# Mutating a nanobody against a bacterial DUF4911 protein

The starting design is a 113-residue nanobody set against a helical face of a bacterial DUF4911 domain-containing protein. All structures and binding outcomes here are computed predictions, not measurements.

Target: MPVPLPTIDDDALVWRRIRVPERDVGFVRGVLEASEGLACMFAEKGGDLMLVSPSSQEQRLDEVIDDLRVELGAIVTERGANGGRKREPSSDGHA

Starting design: DVQLQASGGGSVQAGGSLRLSCVASQNLSIFHLMGWYRQVPGSQRERVALIYSGGADYAGSVEGRFTISRDNAKNSIYLQMNNLKPEDSAVYYCRALSGDAYWGQGTQVTVSS

Here is the predicted structure of the unmutated complex.
């Protein structure tokens, strides 16, 4: 069941969808909860996670996600901002 | 920039204990994840233990025998290694992540049967 996005005082949000090994979901939740004010996490089955953050925290959120990518093999599957869509990540990612 | 210095390795007999230390040049609060890795020659480094502000995570092969901890006042993390086995012999490295990844130099652990 989908969980609604949290209400935030500023009107700017960023969001990232990531996939981690299912066994690591609890660990990721712990990291995010210990990271005061960084993001709300919405978990779906299979290690599919939606992370939502104020746009002011975008760099900090991406740093944590990069650490999770390095340590757990997390994969960023979608990203966006401000309730509108940015370009989705491309599988060919190279410039 | 960020420097990590690992120490505490040595030689012990199987069943023995060692405590590794890793001192960071900066306050540990800047790191989202810290941990210990180990490497035997010819293999890739393997994750042994991770620590974050809400808890710790361990490789299955060391769970119950190794304990990671941190001391913010000393800018240090530790790896207490109990009931050591010959297969724990490796060079141990500490690591810290804050968007970038930092490594300490290795400290050798040798466990003889």
């Amino acid at each position: 069941m989908p969980v609604p996005l949290p209400t935030i005082d500023d009107d700017a949000l960023v969001w990232r969808r990531i996939r981690v090994p299912e066994r690591d979901v609890g660990f990721v939740r712990g990291v995010l909860e210990a990271s005061e004010g960084l993001a709300c996490m919405f978990a779906e089955k299979g290690g599919d996670l939606m992370l939502v953050s104020p746009s002011s925290q975008e760099q900090r959120l991406d740093e944590v996600i990069d650490d999770l990518r390095v340590e757990l093999g997390a994969i960023v599957t979608e990203r966006g901002a401000n309730g509108g869509r940015k370009r989705e990540p491309s599988s060919d990612g190279h410039a | 920039d960020v420097q990590l210095q690992a120490s505490g390795g040595g030689s012990v007999q199987a069943g023995g204990s060692l405590r590794l230390s890793c001192v960071a040049s900066q306050n540990l609060s800047i790191f989202h994840l810290m941990g210990w890795y180990r490497q035997v020659p010819g293999s890739q480094r393997e994750r042994v233990a991770l620590i974050y502000s809400g808890g710790a995570d361990y490789a299955g092969s060391v769970e119950g025998r190794f304990t990671i901890s941190r001391d913010n006042a000393k800018n240090s993390i530790y790896l207490q290694m109990n009931n050591l086995k010959p297969e724990d012999s490796a060079v141990y490295y500490c690591r810290a992540l804050s968007g970038d990844a930092y490594w300490g130099q290795g400290t050798q652990v040798t466990v003889s049967s």

Numbering is sequential along each chain, not by an antibody scheme. Nanobody residues L33, L50, Y52 and D57 gather around target F27, with Y52 also reaching target G30 and V31. Nearby, target E71 forms a salt bridge with nanobody R95 and hydrogen bonds with framework Y37 and R47. Target D67 hydrogen-bonds to nanobody H32 and the G99 backbone. All mutations are in the nanobody.

## Step 1: L50K/Y52W/S53V/G99N

Were the binder to take on L50K/Y52W/S53V/G99N, the predicted result would be a large loss of binding. Two CDR2 residues against target F27 change together, one gaining charge and the other bulk. No reliable pose emerges to show which mutation matters, and the starting design stays.

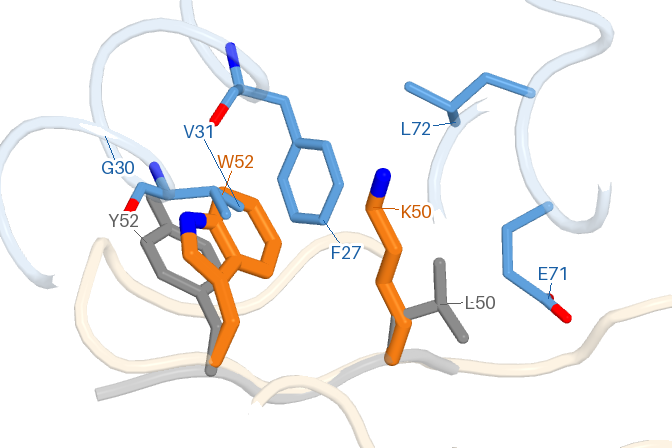
Y52W and L50K overlaid on the earlier pose, with old side chains gray, new ones orange, and target residues including F27 and E71 blue. Throughout, dashed lines are the polar contacts of just the one model drawn; only those that persist from model to model count as bonds in the text.

## Step 2: H32K/G55F/A56P/L97V

Computationally, the binder carrying H32K/G55F/A56P/L97V binds favorably compared with the running best, and replaces it. In CDR2, F55 lies against target F27 and G30, where glycine made no lasting contact, while P56 stays off the interface. K32 gives up the hydrogen bond to target D67, and V97 no longer reaches target E71. The new aromatic packing plausibly outweighs these losses, though no mutation is isolated.

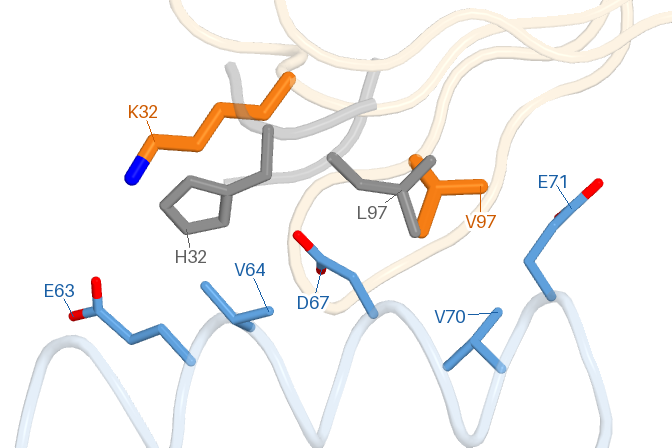
L97V and H32K beside target E63, D67, V70 and E71.

## Step 3: D57F

D57F, when placed in the running best, shifts predicted binding very unfavorably and is dropped. The ring removes a negative charge near target D24 and covers target G26, F27 and G30. However, nanobody F55 moves from target F27 to A34, and nanobody G99 loses its hydrogen bond to target D67. In this background, the rearrangement may cost more than it gains.

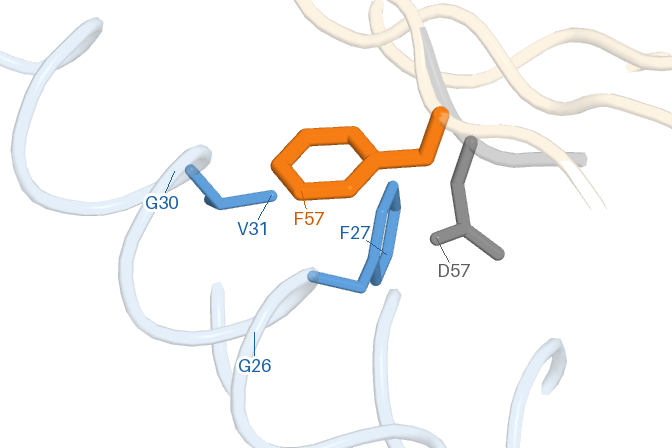
D57F beside target G26, F27, G30 and V31.

## Step 4: L50F/F55W/V97I/S98D

When it comes to L50F/F55W/V97I/S98D, predicted binding gets far worse. Three packing residues grow, and D98 adds an acid near target D67. Crowding and repulsion are possible, but there is no dependable pose to check.

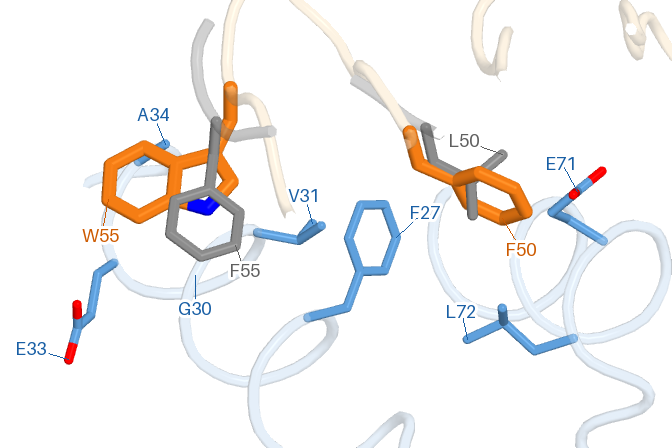
F55W and L50F near target F27, G30, A34 and E71.

## Step 5: L50F/S98A

If we introduce L50F/S98A, we see much looser predicted binding, with no settled placement. Nanobody S98 only grazed target D67, so suspicion falls on position 50, where a rigid ring may fit poorly against target F27 and E71.

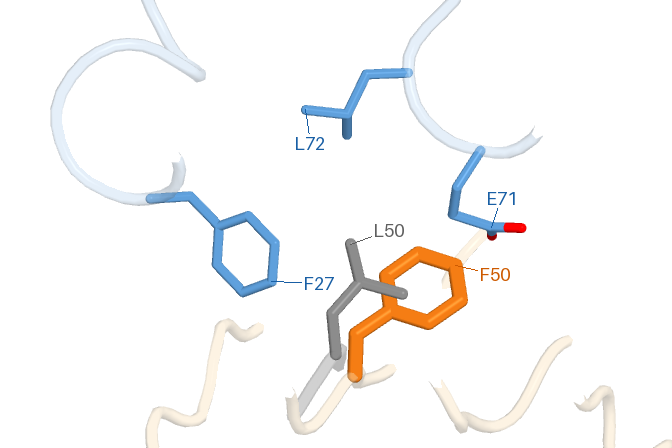
L50F beside target F27, E71 and L72.

## Step 6: Y52F/F55R

Taking on Y52F/F55R would bring a large predicted loss of binding. Both original rings lay against target F27. One loses its hydroxyl, and the other gives way to a charge that may suit this nonpolar patch poorly. The new contacts are uncertain.

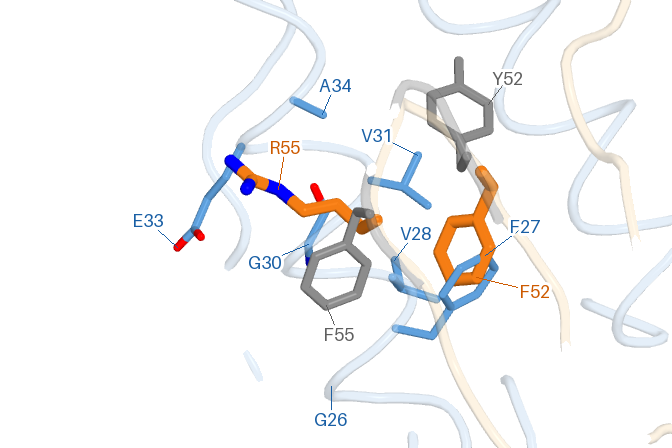
Y52F and F55R overlaid on the earlier pose, near target F27, G30 and V31.

## Step 7: L50Y/Y52W/D57F

Computationally, the binder carrying L50Y/Y52W/D57F binds far less favorably than the running best. Three neighbors of target F27 enlarge at once, which could overcrowd it, although no clear pose supports that reading.

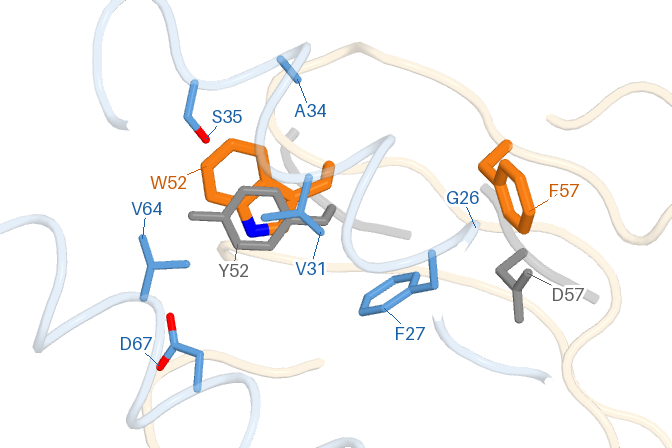
Y52W and D57F near target F27, V31 and A34.

## Step 8: L33E/F55I/R95G

Placed in the running best, L33E/F55I/R95G shifts predicted binding sharply for the worse and leaves the pose unresolved. G95 cannot form the salt bridge to target E71, and I55 lacks the ring that met target F27. Nanobody E33 puts an acid where leucine touched target D67 and E71, probably inviting repulsion.

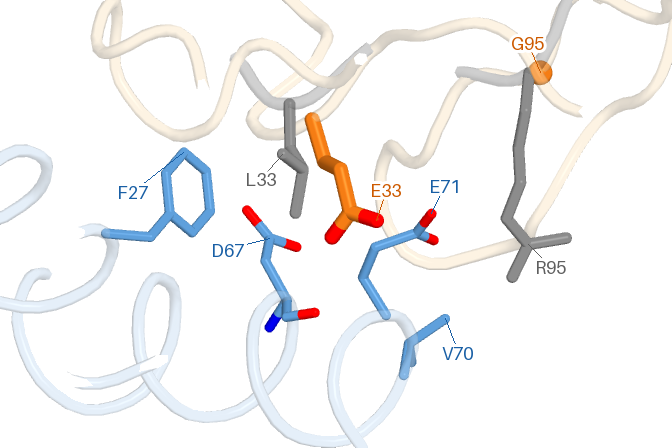
L33E and R95G overlaid on the earlier pose, near target F27, D67 and E71.

## Step 9: D57V/R95G

With D57V/R95G, predicted binding gets far worse, and no trustworthy pose appears. Valine removes a like charge near target D24, but glycine again sacrifices the bridge to target E71, which is the likelier cause.

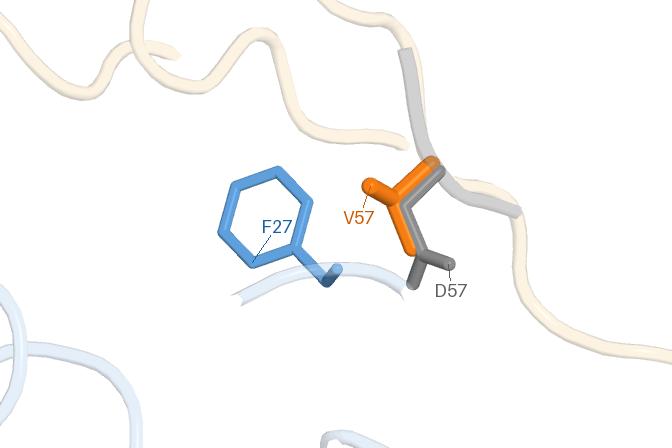
D57V overlaid on the earlier pose, beside target F27.

## Step 10: L33F/S53Q/V97A/S98T

If we introduce L33F/S53Q/V97A/S98T, modelled binding loosens greatly. Both serines were peripheral, whereas L33 sat among target F27, D67 and E71, and V97 met target D67 and V70. Enlarging the leucine and trimming the valine may spoil that fit, though the new placement is unclear.

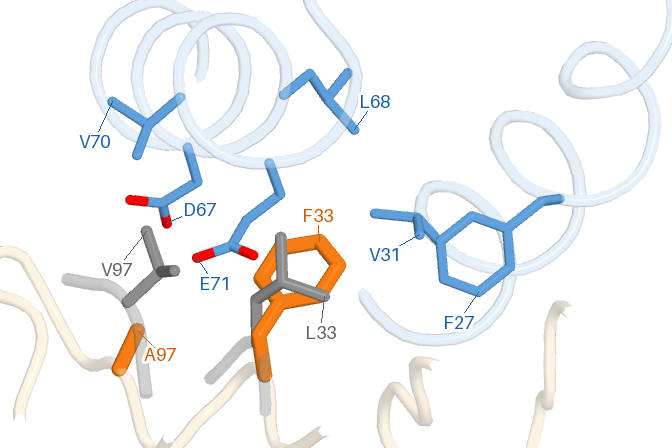
L33F and V97A near target F27, D67, V70 and E71.

## Step 11: S53L

Were the binder to take on S53L, the result would be a predicted improvement in binding. Serine only brushed target A34, while leucine rests against it, probably burying more nonpolar surface. This single CDR2 mutation earns the credit and joins the running best.

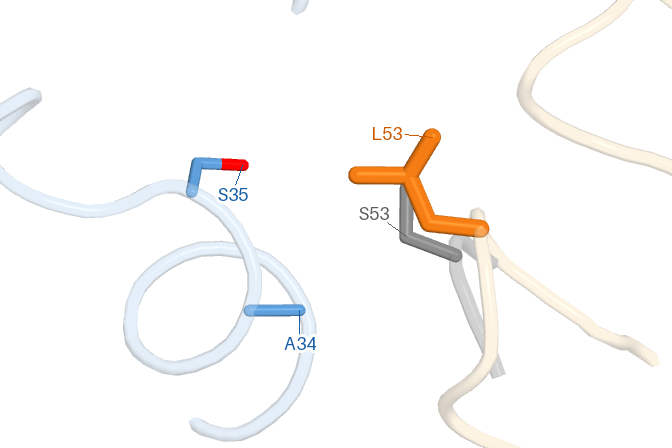
S53L beside target A34 and S35.

## Step 12: L53M/F55L

Computationally, the binder carrying L53M/F55L binds unfavorably compared with the running best. L55 keeps the ring's contacts and adds target V31, and new hydrogen bonds reach target S35 and V70. Yet M53 scarcely meets target A34. That looser packing, or the missing ring, may outweigh the additions.

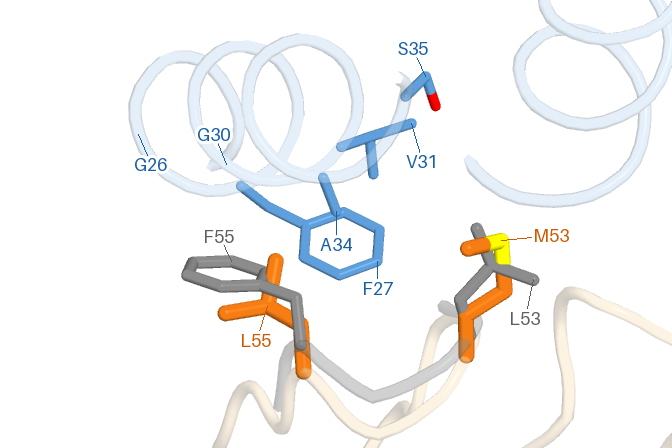
F55L and L53M near target F27, G30, V31 and A34.

## Step 13: L50R/D100R

L50R/D100R, when placed in the running best, shifts predicted binding favorably, and both mutations are kept. R50 preserves leucine's packing against target F27 and E71 while adding salt bridges to target D24 and E71. R100 only skims target V70, though its charge may suit this acidic face. Nanobody R47 loses a bridge to target D24 and G99 its bond to target D67, while R95 gains a hydrogen bond to the target V70 backbone.

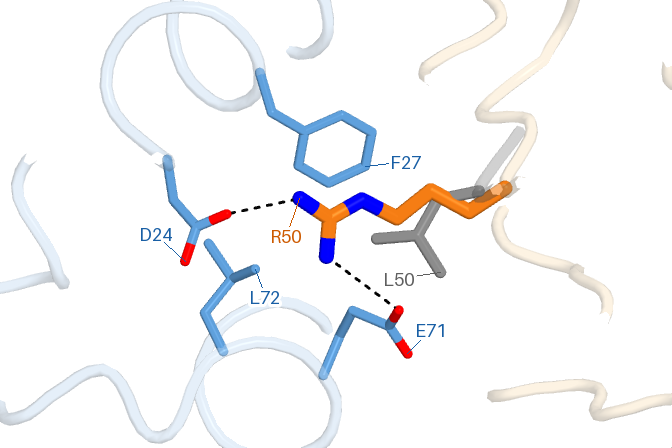
L50R beside target D24, F27 and E71.

## Step 14: M34L/D57F/S98R

When it comes to M34L/D57F/S98R, predicted binding gets better, and all three carry forward. F57 covers target F27 and G30, and F55 again moves to target A34. The G99 backbone now bonds to target R69, although R50 releases target D24 and Y52 leaves target F27.

D57F alone was strongly unfavorable in step 3, so its effect appears to depend on the surrounding sequence. The contacts do not settle why, since L34 makes no lasting contact and R98 only grazes target D67.

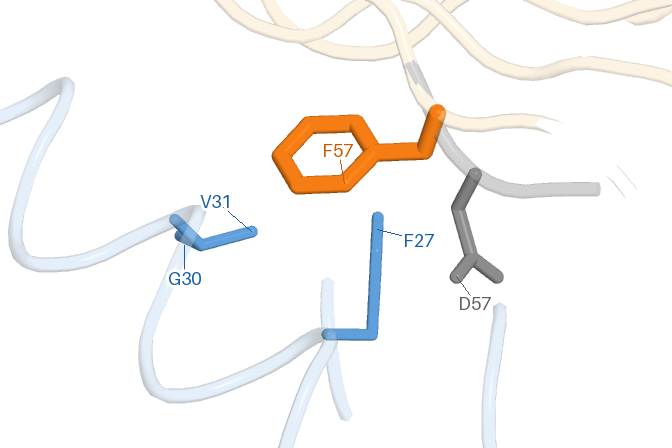
D57F beside target F27, G30 and V31.

## Step 15: L33T/Y52K/L53Y

If we introduce L33T/Y52K/L53Y, we see much looser predicted binding and no credible pose. Threonine offers less nonpolar surface to target F27, lysine brings charge to the position facing target V31, and tyrosine adds bulk near target A34. Any of these could contribute.

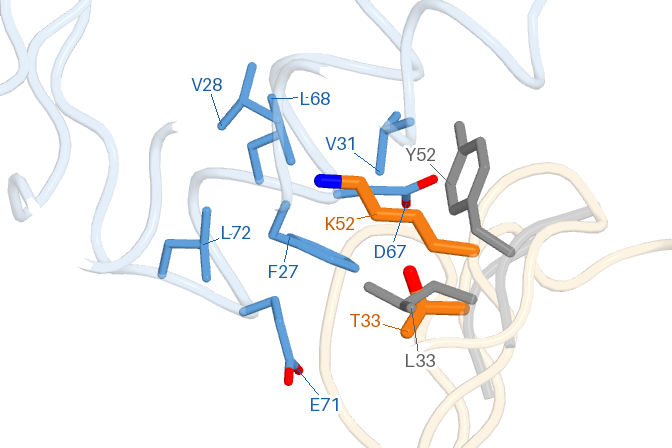
Y52K and L33T overlaid on the earlier pose, near target F27, V31 and E71.

## Step 16: L33N/Y52F/L53F/G99D

Taking on L33N/Y52F/L53F/G99D would cause a large predicted loss of binding. The nanobody sits differently: N33 hydrogen-bonds to target D67, F52 meets target F27, D67 and L68, and F53 meets target F27, V31 and A34. These contacts apparently cannot replace the L33 packing and the backbone bond from G99 to target R69.

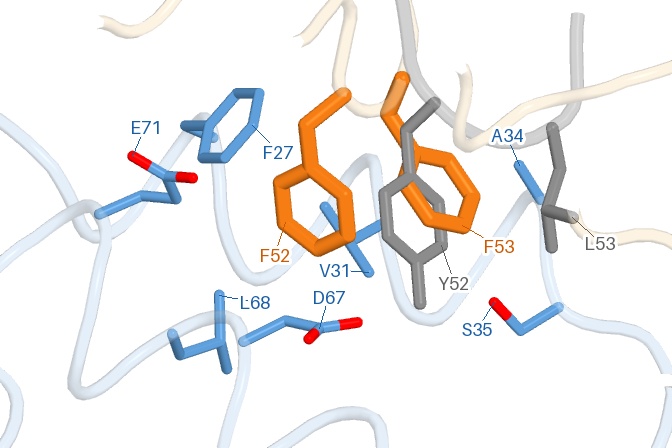
Y52F and L53F near target F27, V31, A34, D67 and L68.

## Step 17: R50H/Y52A

Computationally, the binder carrying R50H/Y52A binds far less favorably than the running best, and its placement is uncertain. Histidine, shorter and mostly neutral, is unlikely to keep the bridge to target E71, and alanine removes the ring that met target V31.

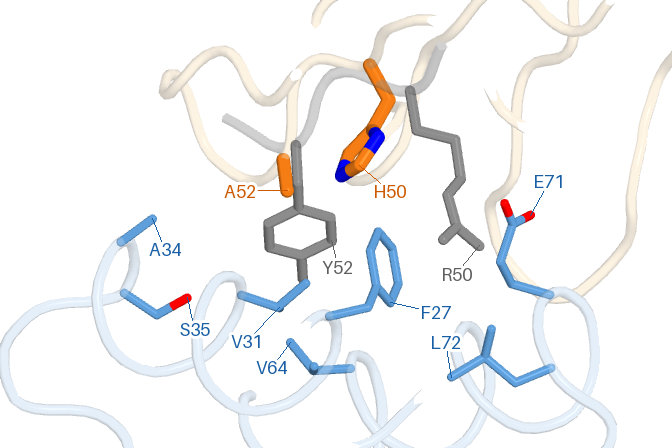
R50H and Y52A near target F27, V31 and E71.

## What the target wants

The best design comes from step 14 and carries H32K/M34L/L50R/S53L/G55F/A56P/D57F/L97V/S98R/D100R. It is predicted to bind far better than the start, with a confidently modelled interface.

Final design: DVQLQASGGGSVQAGGSLRLSCVASQNLSIFKLLGWYRQVPGSQRERVARIYLGFPFYAGSVEGRFTISRDNAKNSIYLQMNNLKPEDSAVYYCRAVRGRAYWGQGTQVTVSS

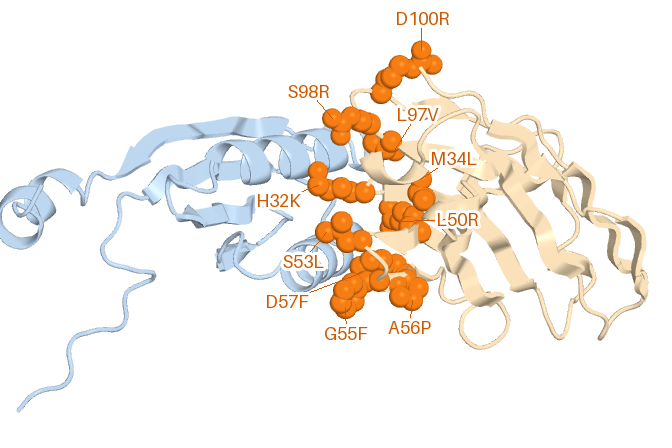
The final complex, with the target pale blue, the nanobody pale orange and the mutated side chains as orange spheres.

The predictions favor positive charges and hydrogen-bond donors facing the target's acidic helix. Nanobody R50, R95 and Y37 hold target E71, K32 pairs with target E63, and the G99 backbone bonds to target R69.

They also favor fitted nonpolar packing: nanobody L33 and F57 against target F27, Y52 against target V31, F55 against target A34 with L53 nearby, and V97 against target D67 and V70. Only S53L shows its benefit in isolation, and F57 depends on context.

The predictions argue against replacing nanobody L33, Y52 or R95, or putting a ring at position 50. Every such variant fares far worse, though always alongside other mutations. Positive charge is no guarantee either, since variants with nanobody K50, K52 or R55 fare just as poorly. The favored binder keeps the target's nonpolar patch covered and places its charges where they can reach an acidic partner.